The target is an HNH endonuclease from Pseudomonadota, possibly a single domain of it.

Target sequence: MADMRLTFVRQIERRSSDGRLMGLFRCSCGAETEVAIGRVKAGTTKSCGCLRREIPPNTLKHGRHGSPEYSSWTSMKRRCLDASHKDFARYGAKGITVHPEWINSFQAFFAHIGERPPGTTLDRIDGKRGYEPGNVRWATPKVQAHNRASLVLVKTDAGIVPVIEYARALGISGGAALMRLRRGKLEGATYA

Starting minibinder sequence: MEEKREAVRRIVREFVEARKAGGDLDEPRKAYKRQFAELLEGSDREMKDLYQDYAIEFMAELQ

Structure prediction before any mutation:
Amino acid sequence: MADMRLTFVRQIERRSSDGRLMGLFRCSCGAETEVAIGRVKAGTTKSCGCLRREIPPNTLKHGRHGSPEYSSWTSMKRRCLDASHKDFARYGAKGITVHPEWINSFQAFFAHIGERPPGTTLDRIDGKRGYEPGNVRWATPKVQAHNRASLVLVKTDAGIVPVIEYARALGISGGAALMRLRRGKLEGATYA
Amino acid sequence: MEEKREAVRRIVREFVEARKAGGDLDEPRKAYKRQFAELLEGSDREMKDLYQDYAIEFMAELQ
Repeated sequence: MADMRLTFVRQIERRSSDGRLMGLFRCSCGAETEVAIGRVKAGTTKSCGCLRREIPPNTLKHGRHGSPEYSSWTSMKRRCLDASHKDFARYGAKGITVHPEWINSFQAFFAHIGERPPGTTLDRIDGKRGYEPGNVRWATPKVQAHNRASLVLVKTDAGIVPVIEYARALGISGGAALMRLRRGKLEGATYA
Repeated sequence: MEEKREAVRRIVREFVEARKAGGDLDEPRKAYKRQFAELLEGSDREMKDLYQDYAIEFMAELQ
């Protein structure tokens, strides 16, 4: 399991000694704990104390987020579910969803996808499906560009094919072909 | 506190109804952004994040 075990339950009326808002949180271990809300959101407090007993504190080096996996989880939720988010038009507005168990449980998300390898970011295996078990991975930019090109169809003299297949015939990358297509400069092909 | 939670629910529900009606979402998204900003005017960062997360949770319930 990754780092974050706390799920927000409700704000409590007491403030911390330094004036921060306090919240009641449920830990994945089953306990409830009262923690400054900002500490949990920053990732500096990740459990009721149970995690500290299992994992050395020095493993949490990422400031407010705590880990790159937590940041990916947060960003995923915002682009799918926050109508004000800049990427909502490309995700939530198009019906890209997040698996219900992952909405309130970073632990469930992390247990499924695991640690992020360097140089990778969260990617959907099938871009027409949502963020769900069996459809998420950590992928390099090259793999992600390939995946995007495999989903876009073009109309050609030979019929309708994925733009990545057309690109292969031209000897260019799928990403390059897709860029040319978007600019109207992909010879012999138009959006299908 | 409960009043702000109810207001968040209203803002989210209004957006979801606009999405169900179909059509372009530019104006509904602008309305959503404005209403949320007005509701949370003067709130500190932790409070804004709290209600943003609550809005996300409620949006997910209505998917």

All structures here are computed, and each effect comes from comparing predicted interfaces, not from measurement.

## Mutant 1

The binder receives M1S, Y32A, D49I and L50F. Y32, in helix 2, packs against target A83 and S84, while D49 and L50, in helix 3, meet target K41 and F8. M1 only grazes target Q11. Predicted binding is much weaker, and no reliable pose emerges. Removing the Y32 ring plausibly uncovers part of the target loop, though any of the four mutations may contribute.

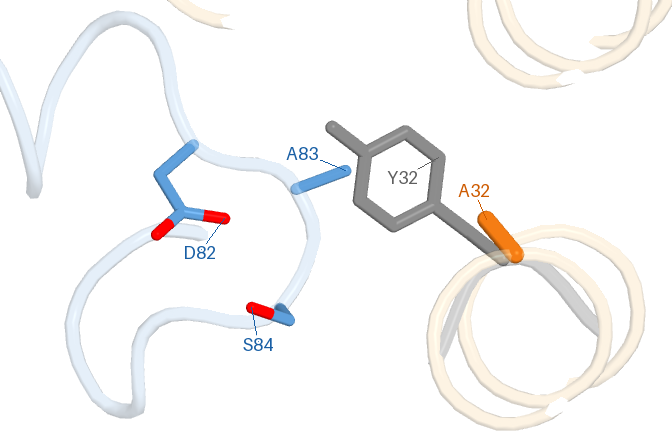
Y32A overlaid near target D82, A83 and S84, with the old side chain gray, the new one orange and target residues blue. The close-ups each come from a single predicted structure, whose polar contacts are dashed; the discussion ignores those that don't recur across predictions.

## Mutant 2

R19E alters a helix 1 residue that brushes target F88 and G92, and A60G trims a helix 3 residue lying against target L81 and I103. The pair is predicted to destabilize the complex severely, leaving its geometry uncertain. Glycine removes a nonpolar contact and favors helix poorly, but the charge reversal could also matter.

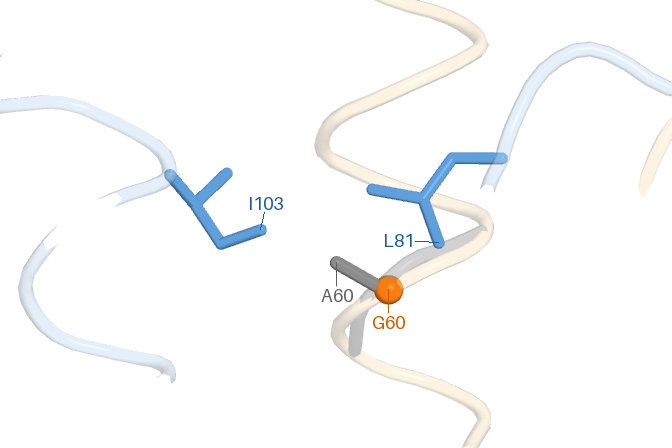
A60G overlaid near target L81 and I103.

## Mutant 3

R29M is paired with Q52L. Binder R29, in helix 2, hydrogen-bonds to the backbone of target A83 and H85 and rests on F88. Q52, in helix 3, has no persistent partner. Computed binding goes up, and this mutant becomes the incumbent.

In a shifted pose, M29 packs against target F88 and A89, and L52 against R78 and D82. Binder R19 gains a hydrogen bond to the target G92 backbone, while binder I56 and Q63 lose target D82 and L81, respectively. Methionine suits an aromatic neighbor and leucine can cover the aliphatic stem of an arginine, so added nonpolar packing probably outweighs the lost bonds. Neither mutation can be credited alone.

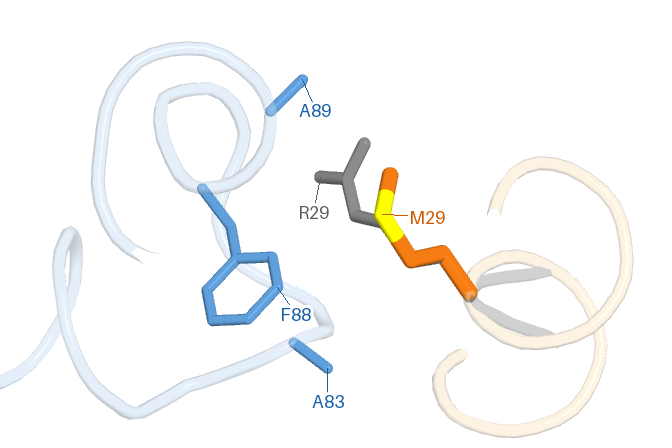
R29M overlaid near target A83, F88 and A89.

## Mutant 4

Y32M and M59F replace the binder residues covering target A83 and S84 and, from helix 3, target L81. Computed binding drops sharply. M32 keeps only A83, while F59 touches both L81 and F88. As the pose moves, some contacts form, but binder F15, K33 and L52 lose target A83, S84 and R78, respectively. The bulkier F59 may displace the binder, or methionine may cover the loop less well than tyrosine.

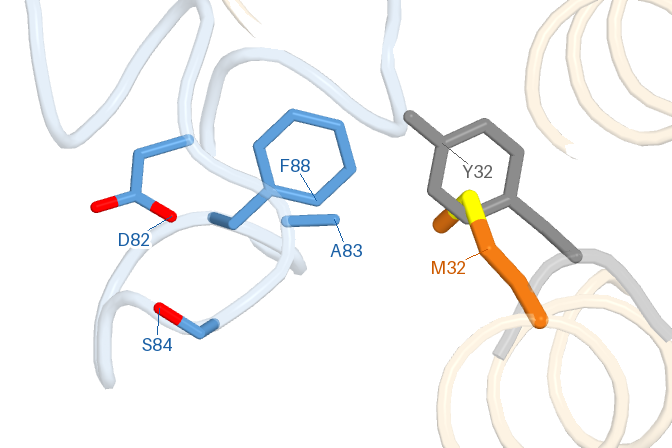
Y32M beside target D82, A83, S84 and F88.

## Mutant 5

R19F replaces the binder's hydrogen-bond donor to target G92, and Y51F changes a helix 3 residue with no lasting target contact. The complex is predicted to be far less stable, with no dependable pose. Phenylalanine cannot bond to a backbone carbonyl, a likely cost, although Y51F is not tested separately.

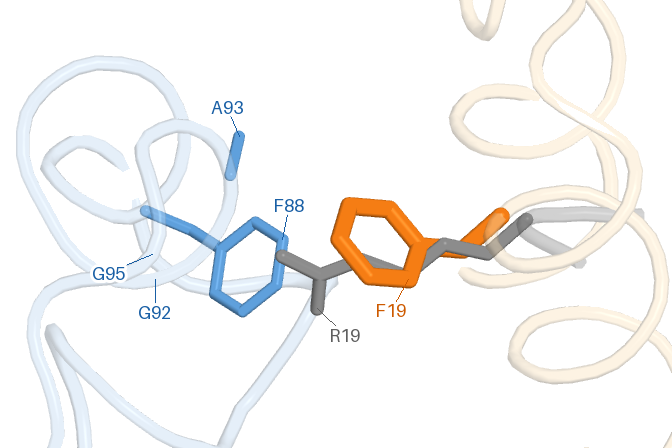
R19F overlaid near target F88, G92, A93 and G95.

## Mutant 6

The mutations are E2Y, R5S, D49I and I56R. Of these binder positions, only I56 in helix 3 consistently engages the target, at K77 and L81. Predicted binding weakens greatly, and the binder cannot be placed with confidence. Arginine would bring positive charge close to target K77 and R78 and remove a branched hydrophobe from L81, making I56R the leading suspect.

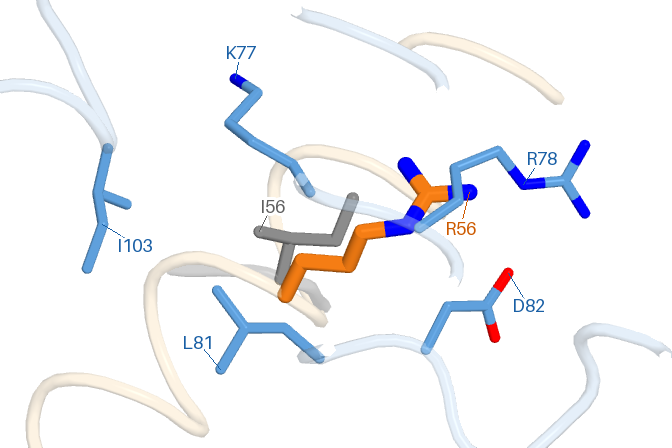
I56R overlaid near target K77, R78, L81, D82 and I103.

## Mutant 7

L50Y and Y54M change two helix 3 residues that lack stable target contacts in the incumbent. Computed binding is essentially unchanged, and the incumbent stays. Y50 reaches target L51, M54 finds no partner, and a shift separates binder A60 from target I103. The gain and loss may offset each other.

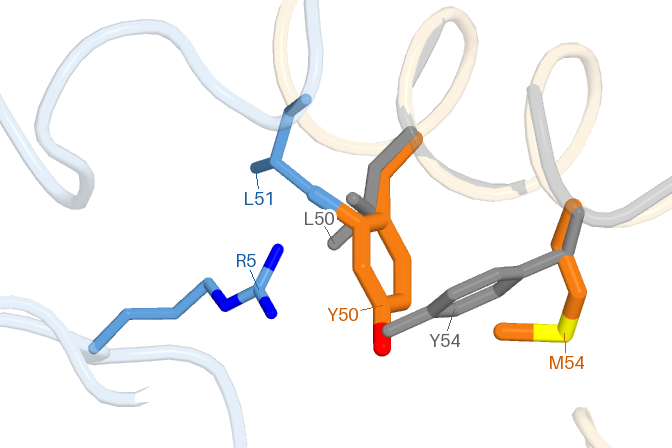
L50Y and Y54M overlaid near target R5 and L51.

## Mutant 8

E46Q, at a helix 3 position now without a regular partner, accompanies A60E, where alanine sits against target L81 and I103. Computed binding falls steeply and no credible pose remains. Glutamate probably puts excess bulk and charge against these hydrophobes. Together with mutant 2, this suggests that position 60 prefers a small nonpolar side chain.

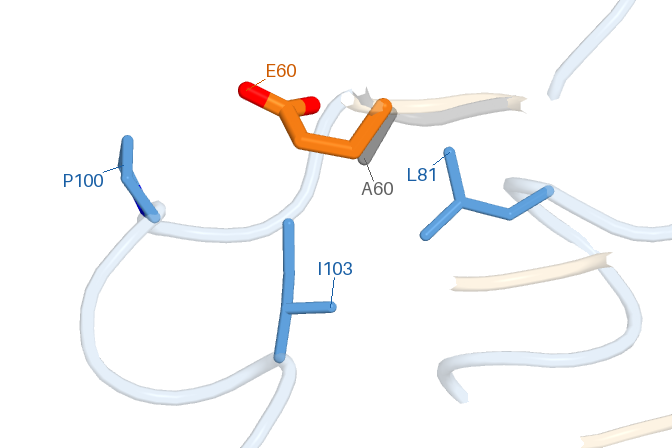
A60E overlaid near target L81, P100 and I103.

## Mutant 9

E2A changes the binder's unengaged N-terminal region, and K33T shortens a helix 2 residue touching target S84. These mutations are predicted to destabilize the complex greatly. T33 still meets S84, but the pose shifts and binder A60 loses target I103. Binder D44 gains a salt bridge to target R15, and binder E46 and M47 reach target L21. The contacts do not explain so large a decline, though threonine's low helix propensity may contribute.

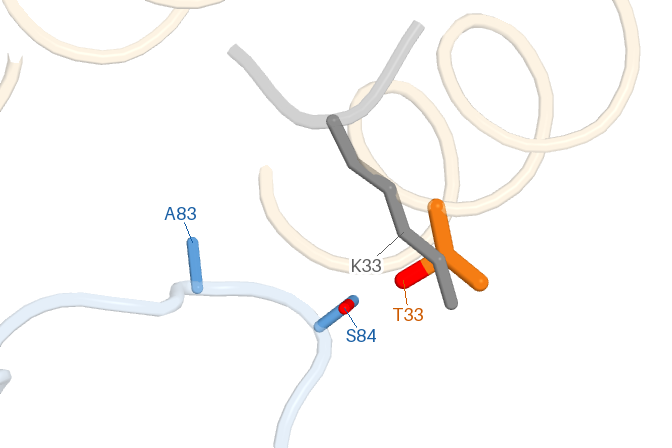
K33T beside target A83 and S84.

## Mutant 10

This mutant combines R5S, M29A, D44S and E46M. Among the original binder residues, only M29 holds steady contacts, with target F88 and A89. Predicted binding is far weaker, without a trustworthy pose. Alanine is probably too short to cover F88, but the other mutations cannot be excluded.

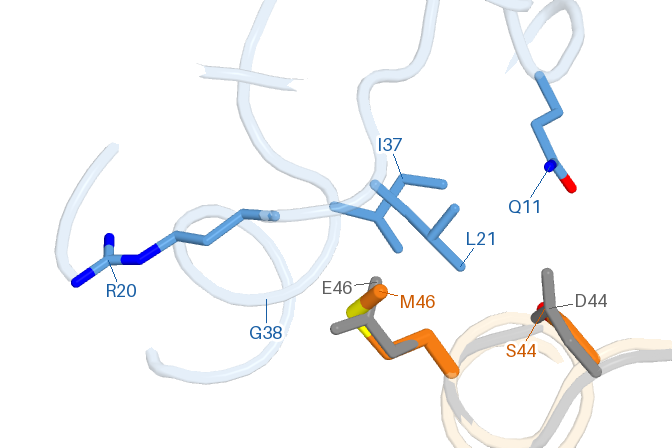
E46M and D44S overlaid near target Q11, R20, L21, I37 and G38.

## Mutant 11

E2R, F15H, Y32E and L52M enter together. Binder F15, in helix 1, packs against target A83 and F88, Y32 against A83 and S84, and L52 against R78 and D82. E2 has no fixed partner. Computed binding goes down heavily, and the pose is unresolved. Making both aromatic residues around target A83 more polar likely undermines that patch.

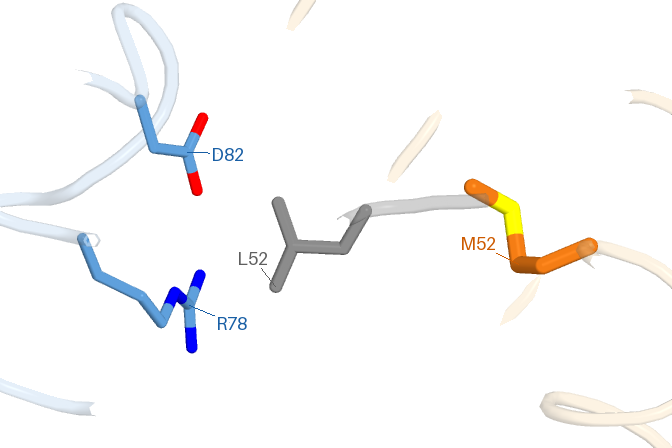
L52M overlaid near target R78 and D82.

## Mutant 12

K33N changes a binder contact with target S84, while E46F places a ring at an unengaged position. Predicted binding is weaker. N33 retains S84, F46 lies against target K46 and R52, and binder I56 and Q63 add contacts. However, binder R19 loses its hydrogen bond to target G92, which may count for more than the added packing.

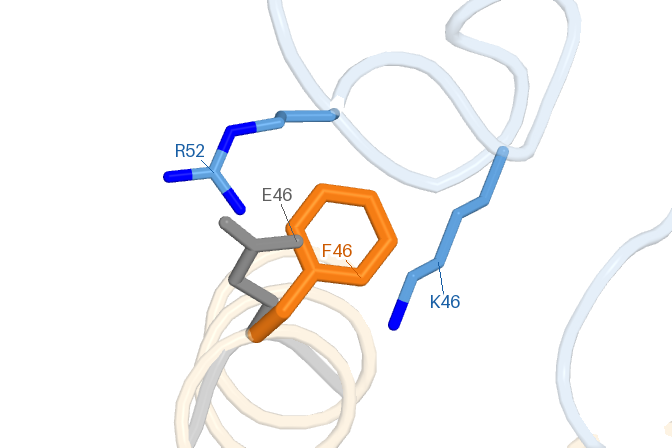
E46F overlaid near target K46 and R52.

## Mutant 13

The binder receives E3P, A31T, Y54W and E57N. Only E57, in helix 3, regularly touches the target, at N104. The set is predicted to stabilize the complex, and all four mutations pass into the new incumbent.

N57 now hydrogen-bonds to target N104, while P3, T31 and W54 make no steady target contacts. The pose shifts, and binder A60 leaves target I103. Pairing two amides, each able to donate and accept, is the most visible explanation, although the other mutations could act through the binder's fold.

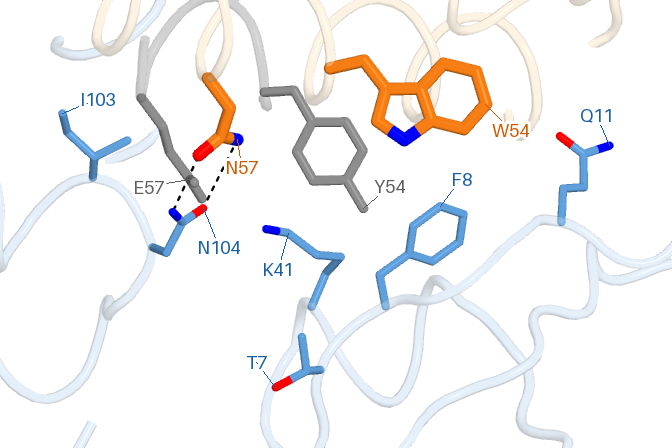
Y54W and E57N with target T7, F8, Q11, K41, I103 and N104.

## Mutant 14

L25V shortens a helix 2 residue resting on target A93, and L50F enlarges one without a steady partner. Computed binding goes down. V25 keeps A93 and F50 gains nothing, while binder I56 loses target K77 in a shifted pose. Valine's shorter reach may reseat the binder, but the two effects are not separated.

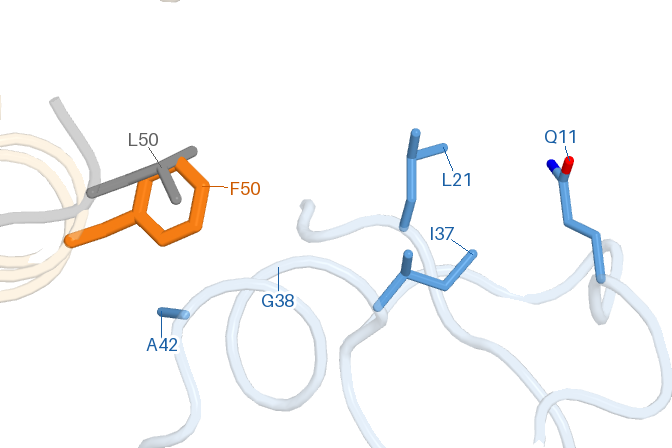
L50F with target Q11, L21, I37, G38 and A42.

## Mutant 15

The mutations are Y32P, K33T, L52K and D53N. Binder Y32 and K33 cover the target loop at A83 and S84, L52 meets target R78 and D82, and D53 skims target K77. Severe destabilization is predicted, with no reliable placement. Proline likely disrupts helix 2, while adding a lysine and removing an aspartate could be unfavorable beside the target's K77 and R78.

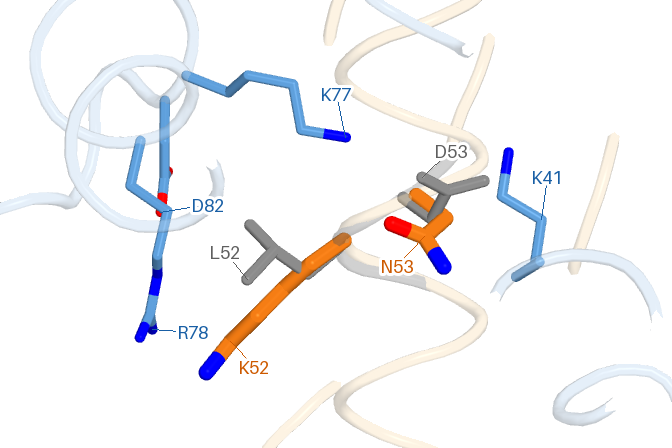
D53N and L52K overlaid near target K41, K77, R78 and D82.

## Mutant 16

K4F alters a helix 1 residue with no steady target contact, and M29R restores the starting arginine where methionine touches target F88. Predicted binding becomes much weaker, and no convincing pose is found. The result fits a nonpolar preference at position 29. Yet the starting design accommodates arginine, so K4F or the changed pose may also matter.

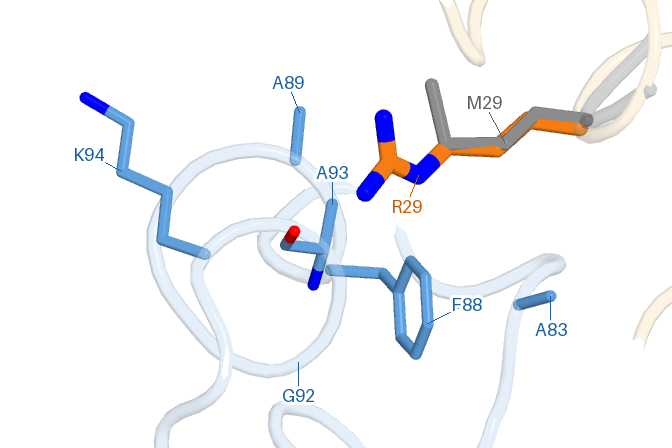
M29R overlaid near target A83, F88, A89, G92, A93 and K94.

## Mutant 17

F36Y adds a hydroxyl to an unengaged helix 2 residue, and N57L replaces the binder's hydrogen-bond partner for target N104. Computed binding declines. The pose shifts, with Y36 only grazing target S84 and L57 scarcely reaching N104. Leucine resembles asparagine in size but cannot hydrogen-bond through its side chain, which supports a polar role for position 57.

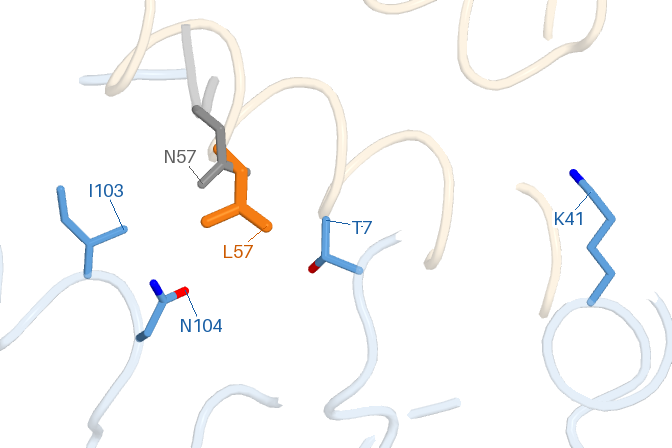
N57L with target T7, K41, I103 and N104.

## Final design and target preferences

Mutant 13 is the best design overall, carrying E3P, R29M, A31T, Q52L, Y54W and E57N. Its interface is confidently modelled, and predicted binding is much stronger than at the start.

Final sequence: MEPKREAVRRIVREFVEARKAGGDLDEPMKTYKRQFAELLEGSDREMKDLYLDWAINFMAELQ

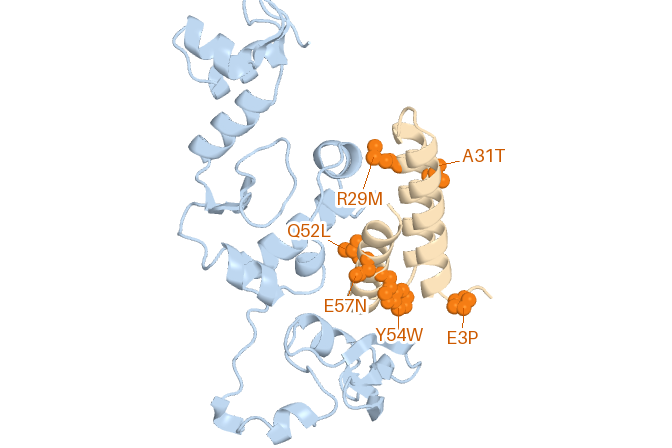
The final complex, with the target pale blue, the binder pale orange and side chains differing from the start as orange spheres.

The predictions favor nonpolar coverage of the target from K77 to A93. Binder F15 and Y32 supply aromatic rings around target A83, M29 offers a flexible hydrophobe to F88, and L25 and K33 cover A93 and S84. On helix 3, aliphatic L52 and I56 meet the target's K77–D82 stretch, with M59 and a small A60 against L81. Two polar groups complement this packing: binder R19 bonds to the backbone of target G92 and A93, and the N57 amide pairs with target N104.

The predictions disfavor mutants that remove these hydrogen bonds, replace Y32, shorten positions 25, 29 or 33, put glycine or glutamate at 60, or add positive charge at 52 or 56. Extra contacts around binder positions 44–50 bring no net predicted gain. Because every mutant carries several mutations, these preferences for individual positions remain inferences.